How can one antibody cover exposed hydrocarbon and also satisfy charges of both signs? This site, on a peptidase C39-like domain-containing protein from Phyllobacteriaceae, sets isoleucines and a tryptophan among acidic and basic side chains, which are costly to bury without partners.

Target: MRLVKQLHRHLPDQGIYGDCARTVIACLLDLDPEDVPHAHRELAAGEQQEMHDAFLLDRGILRISIPVQIAEIEKALEWGAYYAKGMPYVLAGTSRTGVNHVVIAHGREIIWDPSLTDAGIIGPCDDGLYWFELLVRPL

Starting antibody Fv: VH: EVQLVESGGGLVQPGGSLRLSCAASGFTFSYAFMHWVRQAPGKGLEWVASIRLIVDETYYADSVKGRFTISADTSKNTAYLQMNSLRAEDTAVYYCARSWYVYGLEYWGQGTLVTVSS VL: DIQMTQSPSSLSASVGDRVTITCRASQSIDNFLAWYQQKPGKAPKLLIYSANRLKSGVPSRFSGSRSGTDFTLTISSLQPEDFATYYCQQDLSYPYTFGQGTKVEIK

Predicted complex (target, then binder):
């Protein structure tokens, strides 16, 4: 696992779109962030997921994404620790800057935050859910 | 249970050196942010140094930069503060602390007193 | 560097009083603010992180709020164990900086 920071903050008013999602993929796959696709525009609902799922699939990798209805971050991390079975996992929620954000966790701990400010995760995403994600190779 | 135990404080002359230790337990040490915060007698809290262990990145207050070095030994679950060229204004209780997962200095040691005096 | 200006520097209050402590950042820090309690001869204890998130085990009479660069710690009904010194701290950027502290004393 290669631990890298985002190249772009999320400043859509300036045409700059934050790249935390591609950056966590790059970390988990030992890639440079610039090798993982990122859109420099506003995306339609689901478009980023489709783009990243296609990129991963070309490499024989599936992303499992599970919505989790838990209010407290500590309990979401306990849930992730139990179900990740010792693998690093992605946790999505709302950061201290108020935007949806992703971090890498292992066990009950956030081990890497790709944000330039270490904004972290303080609560569920704007849909009221945490998202728990694993990258896996099918048998 | 998380525990942090500082040691290595004492009386030292100006220009001298000390090494503080922070023995840690109850968490995955290599994932932690470890911090040193000091408090001069009767004064407020002052951040001194931090280390992000997973990438071995270090940060320092301007007042100590070039004189103090924060480090860690993950095999011993111990963080260190090497203090060189000590000055009277470095006299303080030195606390080690660990950041909470979503930020904040959640866990603190008991503190160790450093006195810099002739 | 980000300065944190805390007010008041001290206050006197009675058990049951509502206590309000303010902290102003010299620039925008979003929600990158924590509140600590310190009793004489003891290490600080985290009360509030991320401006308004209560640490587990801290009584619900403690709360935090933000308006722009102004942050407030409120104790809704002061208890005998709440007489202490309180510090705010920003953790947006290094160097991390603390307010100068607010001592809450018994009236």
């Amino acid at each position: 696992m290669r631990l890298v920071k985002q190249l772009h903050r999320h400043l859509p008013d300036q045409g700059i779109y934050g790249d935390c999602a591609r950056t966590v993929i790059a970390c988990l796959l030992d890639l440079d962030p610039e090798d993982v696709p990122h859109a420099h525009r506003e995306l339609a609902a689901g478009e980023q997921q489709e783009m990243h799922d296609a990129f991963l699939l070309d490499r024989g990798i599936l992303r499992i994404s599970i919505p989790v209805q838990i209010a407290e971050i500590e309990k979401a991390l306990e849930w992730g620790a139990y179900y990740a079975k010792g693998m690093p996992y992605v946790l999505a929620g709302t950061s201290r800057t108020g935007v949806n954000h992703v971090v890498i966790a292992h066990g009950r701990e956030i081990i890497w935050d790709p944000s330039l400010t270490d904004a972290g995760i303080i609560g569920p995403c704007d849909d009221g859910l945490y998202w728990f994600e694993l990258l896996v190779r099918p048998l | 249970e998380v525990q942090l135990v500082e040691s290595g404080g004492g009386l030292v002359q100006p220009g001298g050196s000390l090494r503080l230790s922070c023995a840690a337990s109850g968490f995955t040490f290599s994932y932690a942010f470890m911090h040193w915060v000091r408090q001069a007698p009767g004064k407020g809290l002052e951040w001194v140094a931090s280390i992000r262990l997973i990438v071995d990145e270090t940060y320092y207050a301007d007042s100590v930069k070039g004189r103090f070095t924060i480090s860690a030994d993950t095999s011993k679950n111990t963080a260190y503060l090497q203090m060189n060229s000590l000055r009277a204004e470095d006299t303080a209780v030195y606390y080690c602390a660990r950041s909470w997962y979503v930020y904040g200095l959640e866990y603190w040691g008991q503190g160790t007193l450093v006195t810099v005096s002739s | 560097d980000i300065q944190m200006t805390q007010s008041p520097s001290s206050l006197s209050a009675s058990v049951g009083d509502r206590v309000t402590i303010t902290c102003r950042a010299s620039q925008s820090i979003d929600n990158f603010l924590a509140w600590y309690q310190q009793k004489p001869g003891k290490a600080p204890k985290l009360l509030i992180y991320s401006a308004n998130r209560l640490k587990s085990g801290v009584p619900s009479r403690f709360s935090g709020s933000r308006s722009g660069t102004d942050f407030t710690l409120t104790i809704s009904s002061l208890q005998p164990e709440d007489f202490a010194t309180y510090y705010c701290q920003q953790d947006l950027s290094y160097p991390y900086t603390f307010g100068q502290g607010t001592k809450v004393e018994i009236k």

All structures are computed, and every outcome comes from comparing predicted interfaces, with nothing measured. H: and L: mark the heavy and light chains, target residues carry no prefix, and numbering is sequential along each chain. Each round edits the baseline, the best design so far.

## Round 1

What does H:p.Thr28Lys/H:p.Arg52Thr/L:p.Phe32Tyr do to the starting design?

Result: Predicted affinity falls sharply. In the baseline, H:Thr28 hydrogen-bonds to Glu109, H:Arg52 forms a salt bridge with Asp118, and L:Phe32 lies against Arg96, Thr97, Thr117 and Ala119. Threonine cannot keep that bridge, but the variant has no reliable placement, so the cause is uncertain.

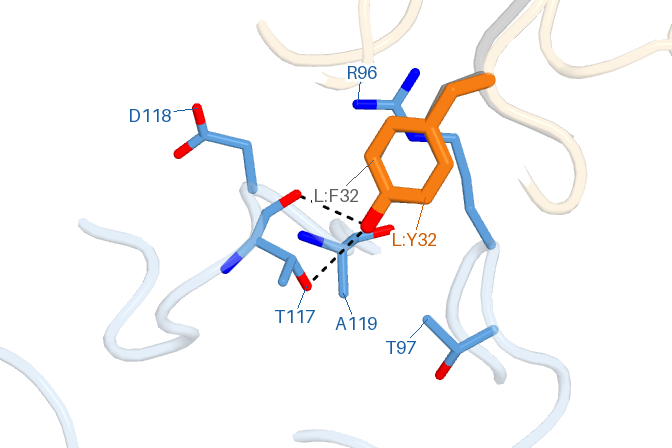
L:p.Phe32Tyr near Arg96 and Thr117, with the old side chain gray, the new orange and target residues blue. These views use one predicted model apiece and draw its polar contacts as dashes; the description keeps to bonds found in a majority of the models.

## Round 2

How does H:p.Arg52Tyr/H:p.Tyr103Asn/L:p.Phe32Leu fare?

Result: Predicted affinity falls steeply, and the binding geometry is unresolved. H:Tyr103 has no stable contact to lose, so suspicion rests on the missing charge beside Asp118 and the missing ring against Arg96.

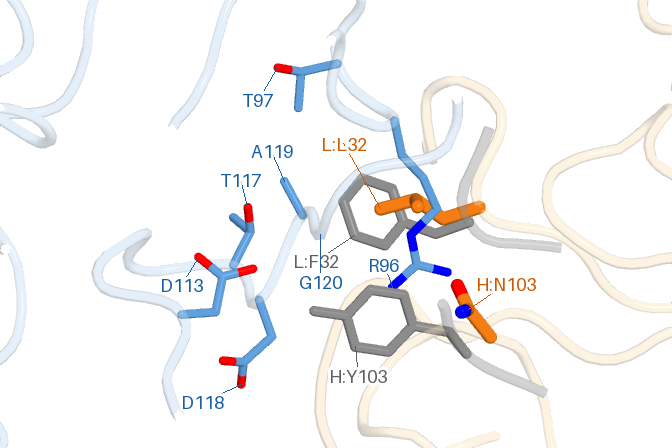
L:p.Phe32Leu/H:p.Tyr103Asn overlaid near Arg96, Asp113 and Ala119.

## Round 3

What follows from H:p.Val55Thr/L:p.Phe32Trp/L:p.Ser50Tyr?

Result: A large fall in predicted affinity. Both light-chain positions touch Arg96 in the baseline, and enlarging them together may crowd it, though no dependable structure confirms this.

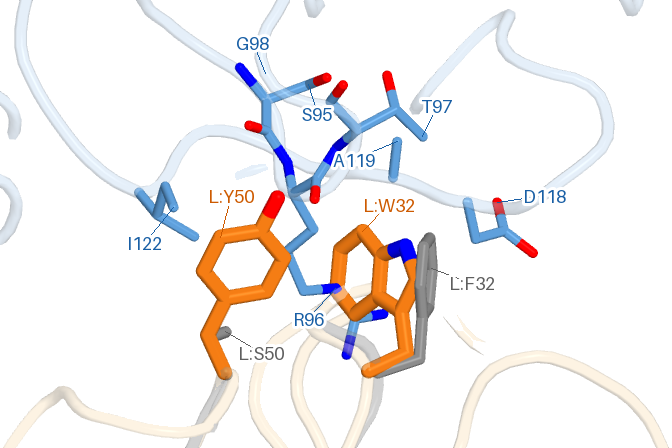
L:p.Phe32Trp/L:p.Ser50Tyr overlaid near Arg96, Thr97 and Ile122.

## Round 4

What about H:p.Tyr101Leu/H:p.Tyr103Leu/L:p.Asp30Tyr?

Result: Predicted affinity falls a long way. Yet H:Leu101 meets Ile110, Asp113 and Asp118, where tyrosine only grazes Ile110, and L:Tyr30 settles against Thr97. Neither residue at H:103 engages steadily. These contacts do not explain the loss.

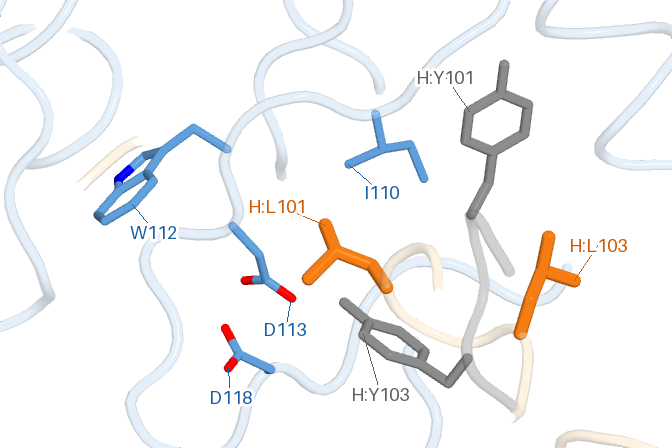
H:p.Tyr101Leu/H:p.Tyr103Leu overlaid near Ile110, Asp113 and Asp118.

## Round 5

Where does H:p.Tyr31Asn/H:p.Val55Thr/L:p.Asp30Tyr take us?

Result: Predicted affinity holds about level, and the baseline stays. H:Asn31 keeps Ile111 but loses tyrosine's hydrogen bond to His106. H:Thr55 releases Leu3, and H:Ile54 leaves Ile111 and Trp112. New hydrogen bonds, from H:Ser30 to Glu109 and H:Tyr101 to the Ile121 backbone, may compensate.

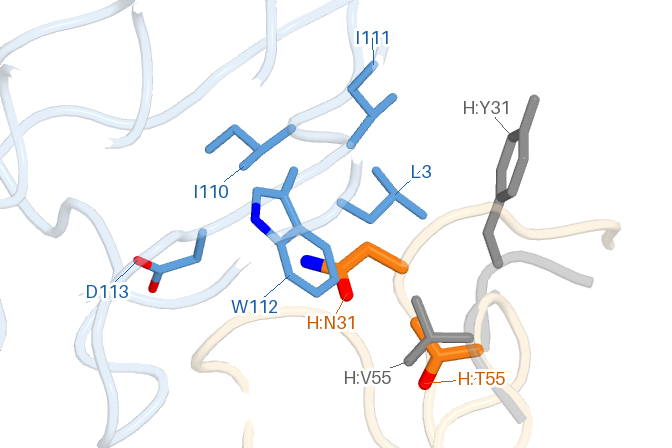
H:p.Tyr31Asn/H:p.Val55Thr overlaid near Leu3, Ile111 and Trp112.

## Round 6

What would you expect of H:p.Arg52Lys/H:p.Tyr103Ala/L:p.Arg53Asn?

Result: Predicted affinity hardly moves, so the edits are dropped. Lysine preserves the Asp118 bridge, suggesting that charge matters more than exact shape at H:52. L:Asn53 loses arginine's hydrogen bond to the Ile122 backbone, while H:Tyr101 gains one to the Asp113 backbone.

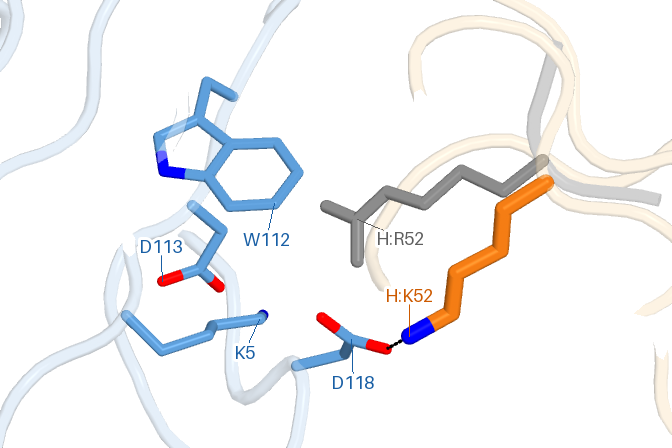
H:p.Arg52Lys near Lys5, Trp112 and Asp118.

## Round 7

How does H:p.Phe27Leu/H:p.Tyr31Leu/H:p.Arg98Lys compare?

Result: Predicted affinity falls. H:Leu31 retains Ile111 but gives up His106 and Glu109, and a new salt bridge from H:Lys98 to Glu109 apparently does not make up the difference. H:27 has no lasting target contact either way, so any effect there is probably indirect.

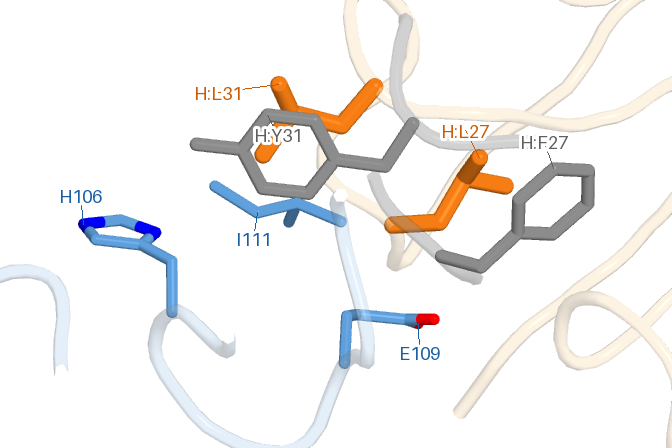
H:p.Tyr31Leu/H:p.Phe27Leu with His106, Glu109 and Ile111.

## Round 8

What happens with H:p.Tyr31Leu/H:p.Arg52Gly/L:p.Ser50Thr?

Result: Predicted affinity falls heavily. The edits remove the groups that bond to His106 and Asp118 and add a methyl beside Arg96. Any could contribute, and the modelled complex is too uncertain to separate them.

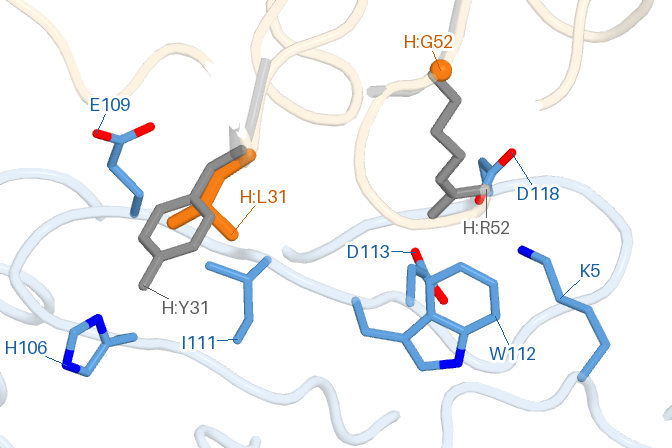
H:p.Tyr31Leu/H:p.Arg52Gly overlaid near His106, Ile111 and Asp118.

## Round 9

And the pair H:p.Val102Phe/L:p.Asp30Arg?

Result: Predicted affinity falls sharply, leaving no trustworthy placement. Both original residues skim Arg96. Arginine might repel it, while phenylalanine may be too bulky beside Ile121 and Ile122.

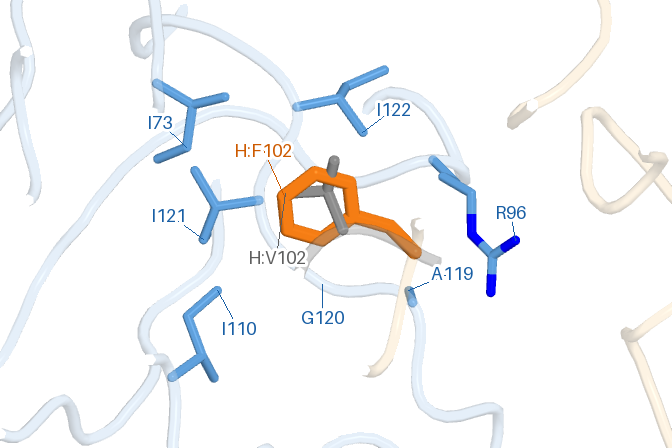
H:p.Val102Phe near Arg96, Ile121 and Ile122.

## Round 10

Which way does H:p.Tyr31Phe/H:p.Tyr101Arg/L:p.Asp91His go?

Result: Predicted affinity falls far below the baseline. The edits remove the H:31 hydroxyl, put a charge near Ile110 and take away the carboxylate paired with Arg96. Losing that salt bridge is plausibly costly, but the new contacts cannot be read reliably.

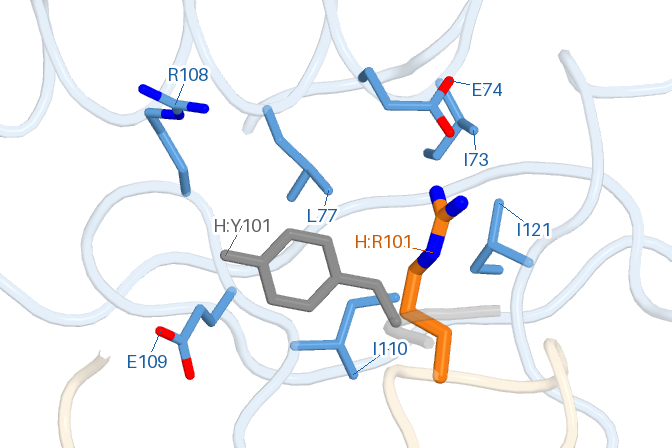
H:p.Tyr101Arg near Glu74, Arg108 and Ile110.

## Round 11

What comes of H:p.Arg52Glu/H:p.Val102Met?

Result: The fall in predicted affinity is large, and the starting design remains the baseline. Glutamate could suit nearby Lys5 but would likely repel Asp118. Without a settled structure, the effect of methionine near Ile121 is unknown.

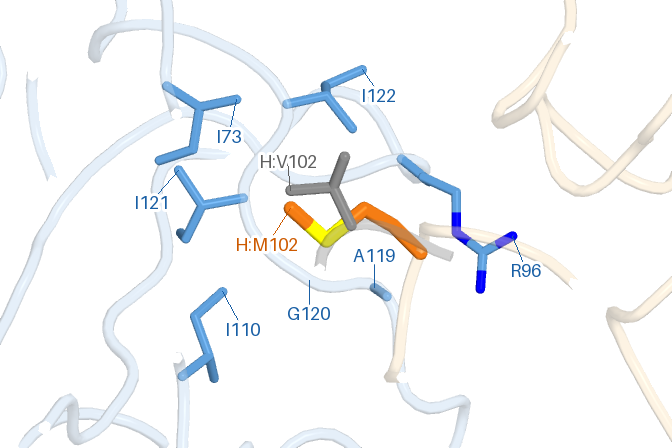
H:p.Val102Met near Arg96, Ile121 and Ile122.

## Round 12

How does the site respond to H:p.Val55Thr/H:p.Trp100Arg/H:p.Val102Pro?

Result: Predicted affinity rises, and this becomes the baseline. H:Pro102 rests against Ile121 and Ile122, which valine only brushes, and H:Tyr101 gains Gly120. H:Arg100 just reaches Arg108 and Glu109, while H:Thr55 keeps Leu3 and Trp112. Proline may shape the loop for closer hydrophobic contact, though its share is not isolated.

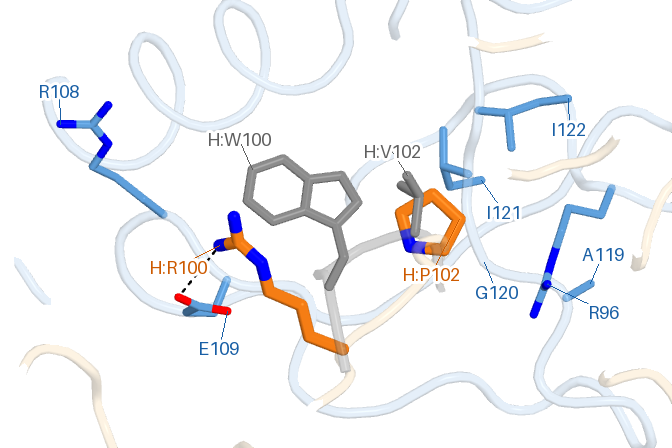
H:p.Val102Pro/H:p.Trp100Arg near Glu109, Ile121 and Ile122.

## Round 13

From here, what does H:p.Arg100Gly/H:p.Tyr101Ser/L:p.Asp30Asn do?

Result: Predicted affinity falls. The baseline's H:Tyr101 spreads across Ile110, Trp112, Asp113, Asp118 and Gly120, whereas serine only hydrogen-bonds to Asp113 and touches Asp118. L:Asn30 also loosens from Thr97. Lost packing, perhaps with glycine's flexibility, seems to outweigh the new hydrogen bonding.

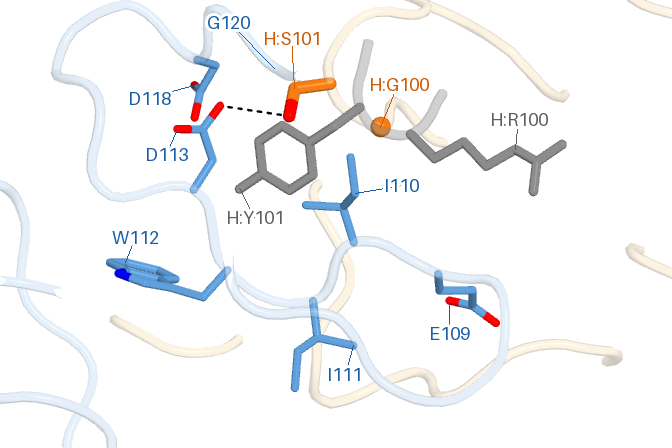
H:p.Tyr101Ser/H:p.Arg100Gly near Ile110, Trp112 and Asp113.

## Round 14

What about two tyrosines, L:p.Asp30Tyr/L:p.Leu92Tyr?

Result: Predicted affinity rises, and both edits are carried forward. L:Tyr92 keeps leucine's contact with Thr117 and adds a hydrogen bond to Arg9. L:Tyr30 takes over aspartate's contact with Thr97, and H:Pro102 gains Arg96. Tyrosine's mix of flat surface and hydroxyl plausibly suits these polar loops.

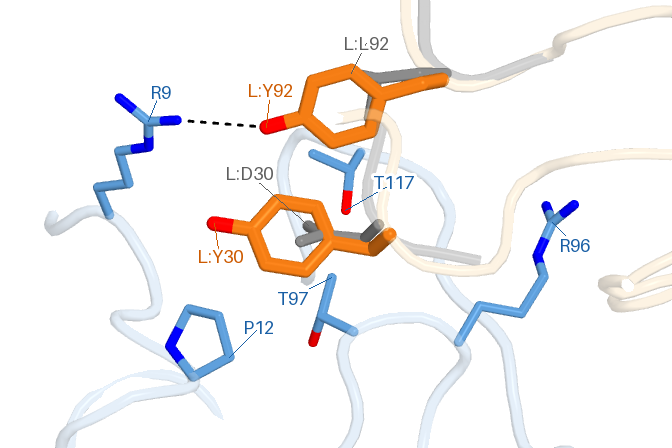
L:p.Asp30Tyr/L:p.Leu92Tyr near Arg9, Thr97 and Thr117.

## Round 15

How would you call H:p.Thr55Val/H:p.Pro102Ile/L:p.Phe32His?

Result: A rise in predicted affinity brings all three into the baseline. H:Ile102 adds Gly120 to proline's contacts. L:His32 leaves Thr97 but hydrogen-bonds to Arg96 while still lying against it, and H:Val55 keeps threonine's partners. Elsewhere, H:Arg98 pairs with Glu109, and H:Tyr101 gains Ile111 and a hydrogen bond to the Asp113 backbone. The benefit may be spread among these changes.

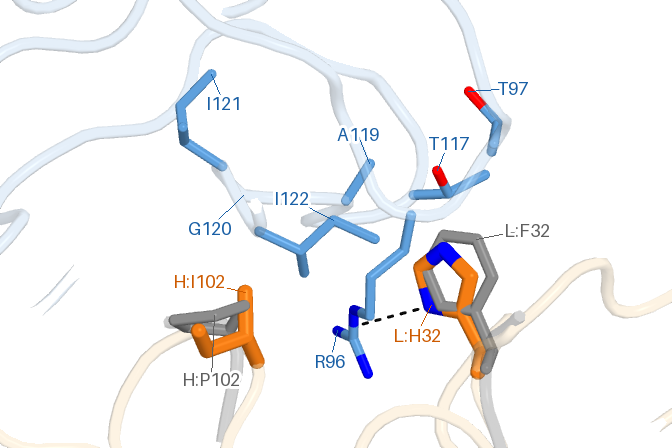
H:p.Pro102Ile/L:p.Phe32His near Arg96, Gly120 and Ile122.

## Round 16

What is the effect of H:p.Tyr31Asp/L:p.His32Phe?

Result: Predicted affinity falls. H:Asp31 lets go of His106 and Ile111, L:Phe32 regains Thr97 but loses the hydrogen bond to Arg96, and H:Arg52 slips off Trp112. A new salt bridge from H:Arg100 to Glu109 appears insufficient to cover these losses.

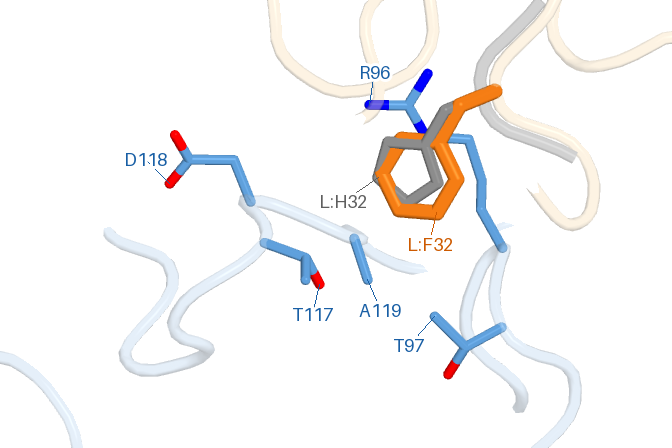
L:p.His32Phe near Arg96, Thr97 and Ala119.

## What the target asks for

The best design comes from round 15, with predicted affinity far above the start. Its net edits are H:p.Trp100Arg/H:p.Val102Ile/L:p.Asp30Tyr/L:p.Phe32His/L:p.Leu92Tyr.

Final design: VH: EVQLVESGGGLVQPGGSLRLSCAASGFTFSYAFMHWVRQAPGKGLEWVASIRLIVDETYYADSVKGRFTISADTSKNTAYLQMNSLRAEDTAVYYCARSRYIYGLEYWGQGTLVTVSS VL: DIQMTQSPSSLSASVGDRVTITCRASQSIYNHLAWYQQKPGKAPKLLIYSANRLKSGVPSRFSGSRSGTDFTLTISSLQPEDFATYYCQQDYSYPYTFGQGTKVEIK

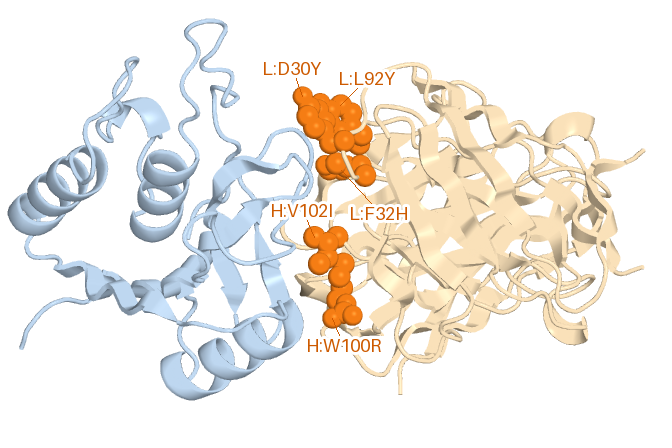
The final complex, with the target pale blue, the binder pale orange and side chains changed from the start as orange spheres.

Because the edits come in groups, preferences at single positions are inferences. The predictions favor surrounding Arg96 with an acid at L:91, a small residue at L:50 and a compact, hydrogen-bonding ring at L:32. They favor a positive charge at H:52 for Asp118, and tyrosine at L:92 to reach Arg9.

Over the hydrophobic surface, they favor isoleucine at H:102 against Ile121 and Ile122, tyrosine at H:101 across Ile110 to Asp113, and H:Ile54 and H:Val55 on Leu3 and Trp112. Tyrosine suits H:31 beside His106, although asparagine is tolerated in one combination.

The changes to avoid are those that accompany steep predicted losses: removing the positive charge at H:52 or the acid at L:91, enlarging L:32 and L:50 together, placing arginine at L:30, swapping H:Tyr101 for leucine or arginine, and putting phenylalanine or methionine at H:102.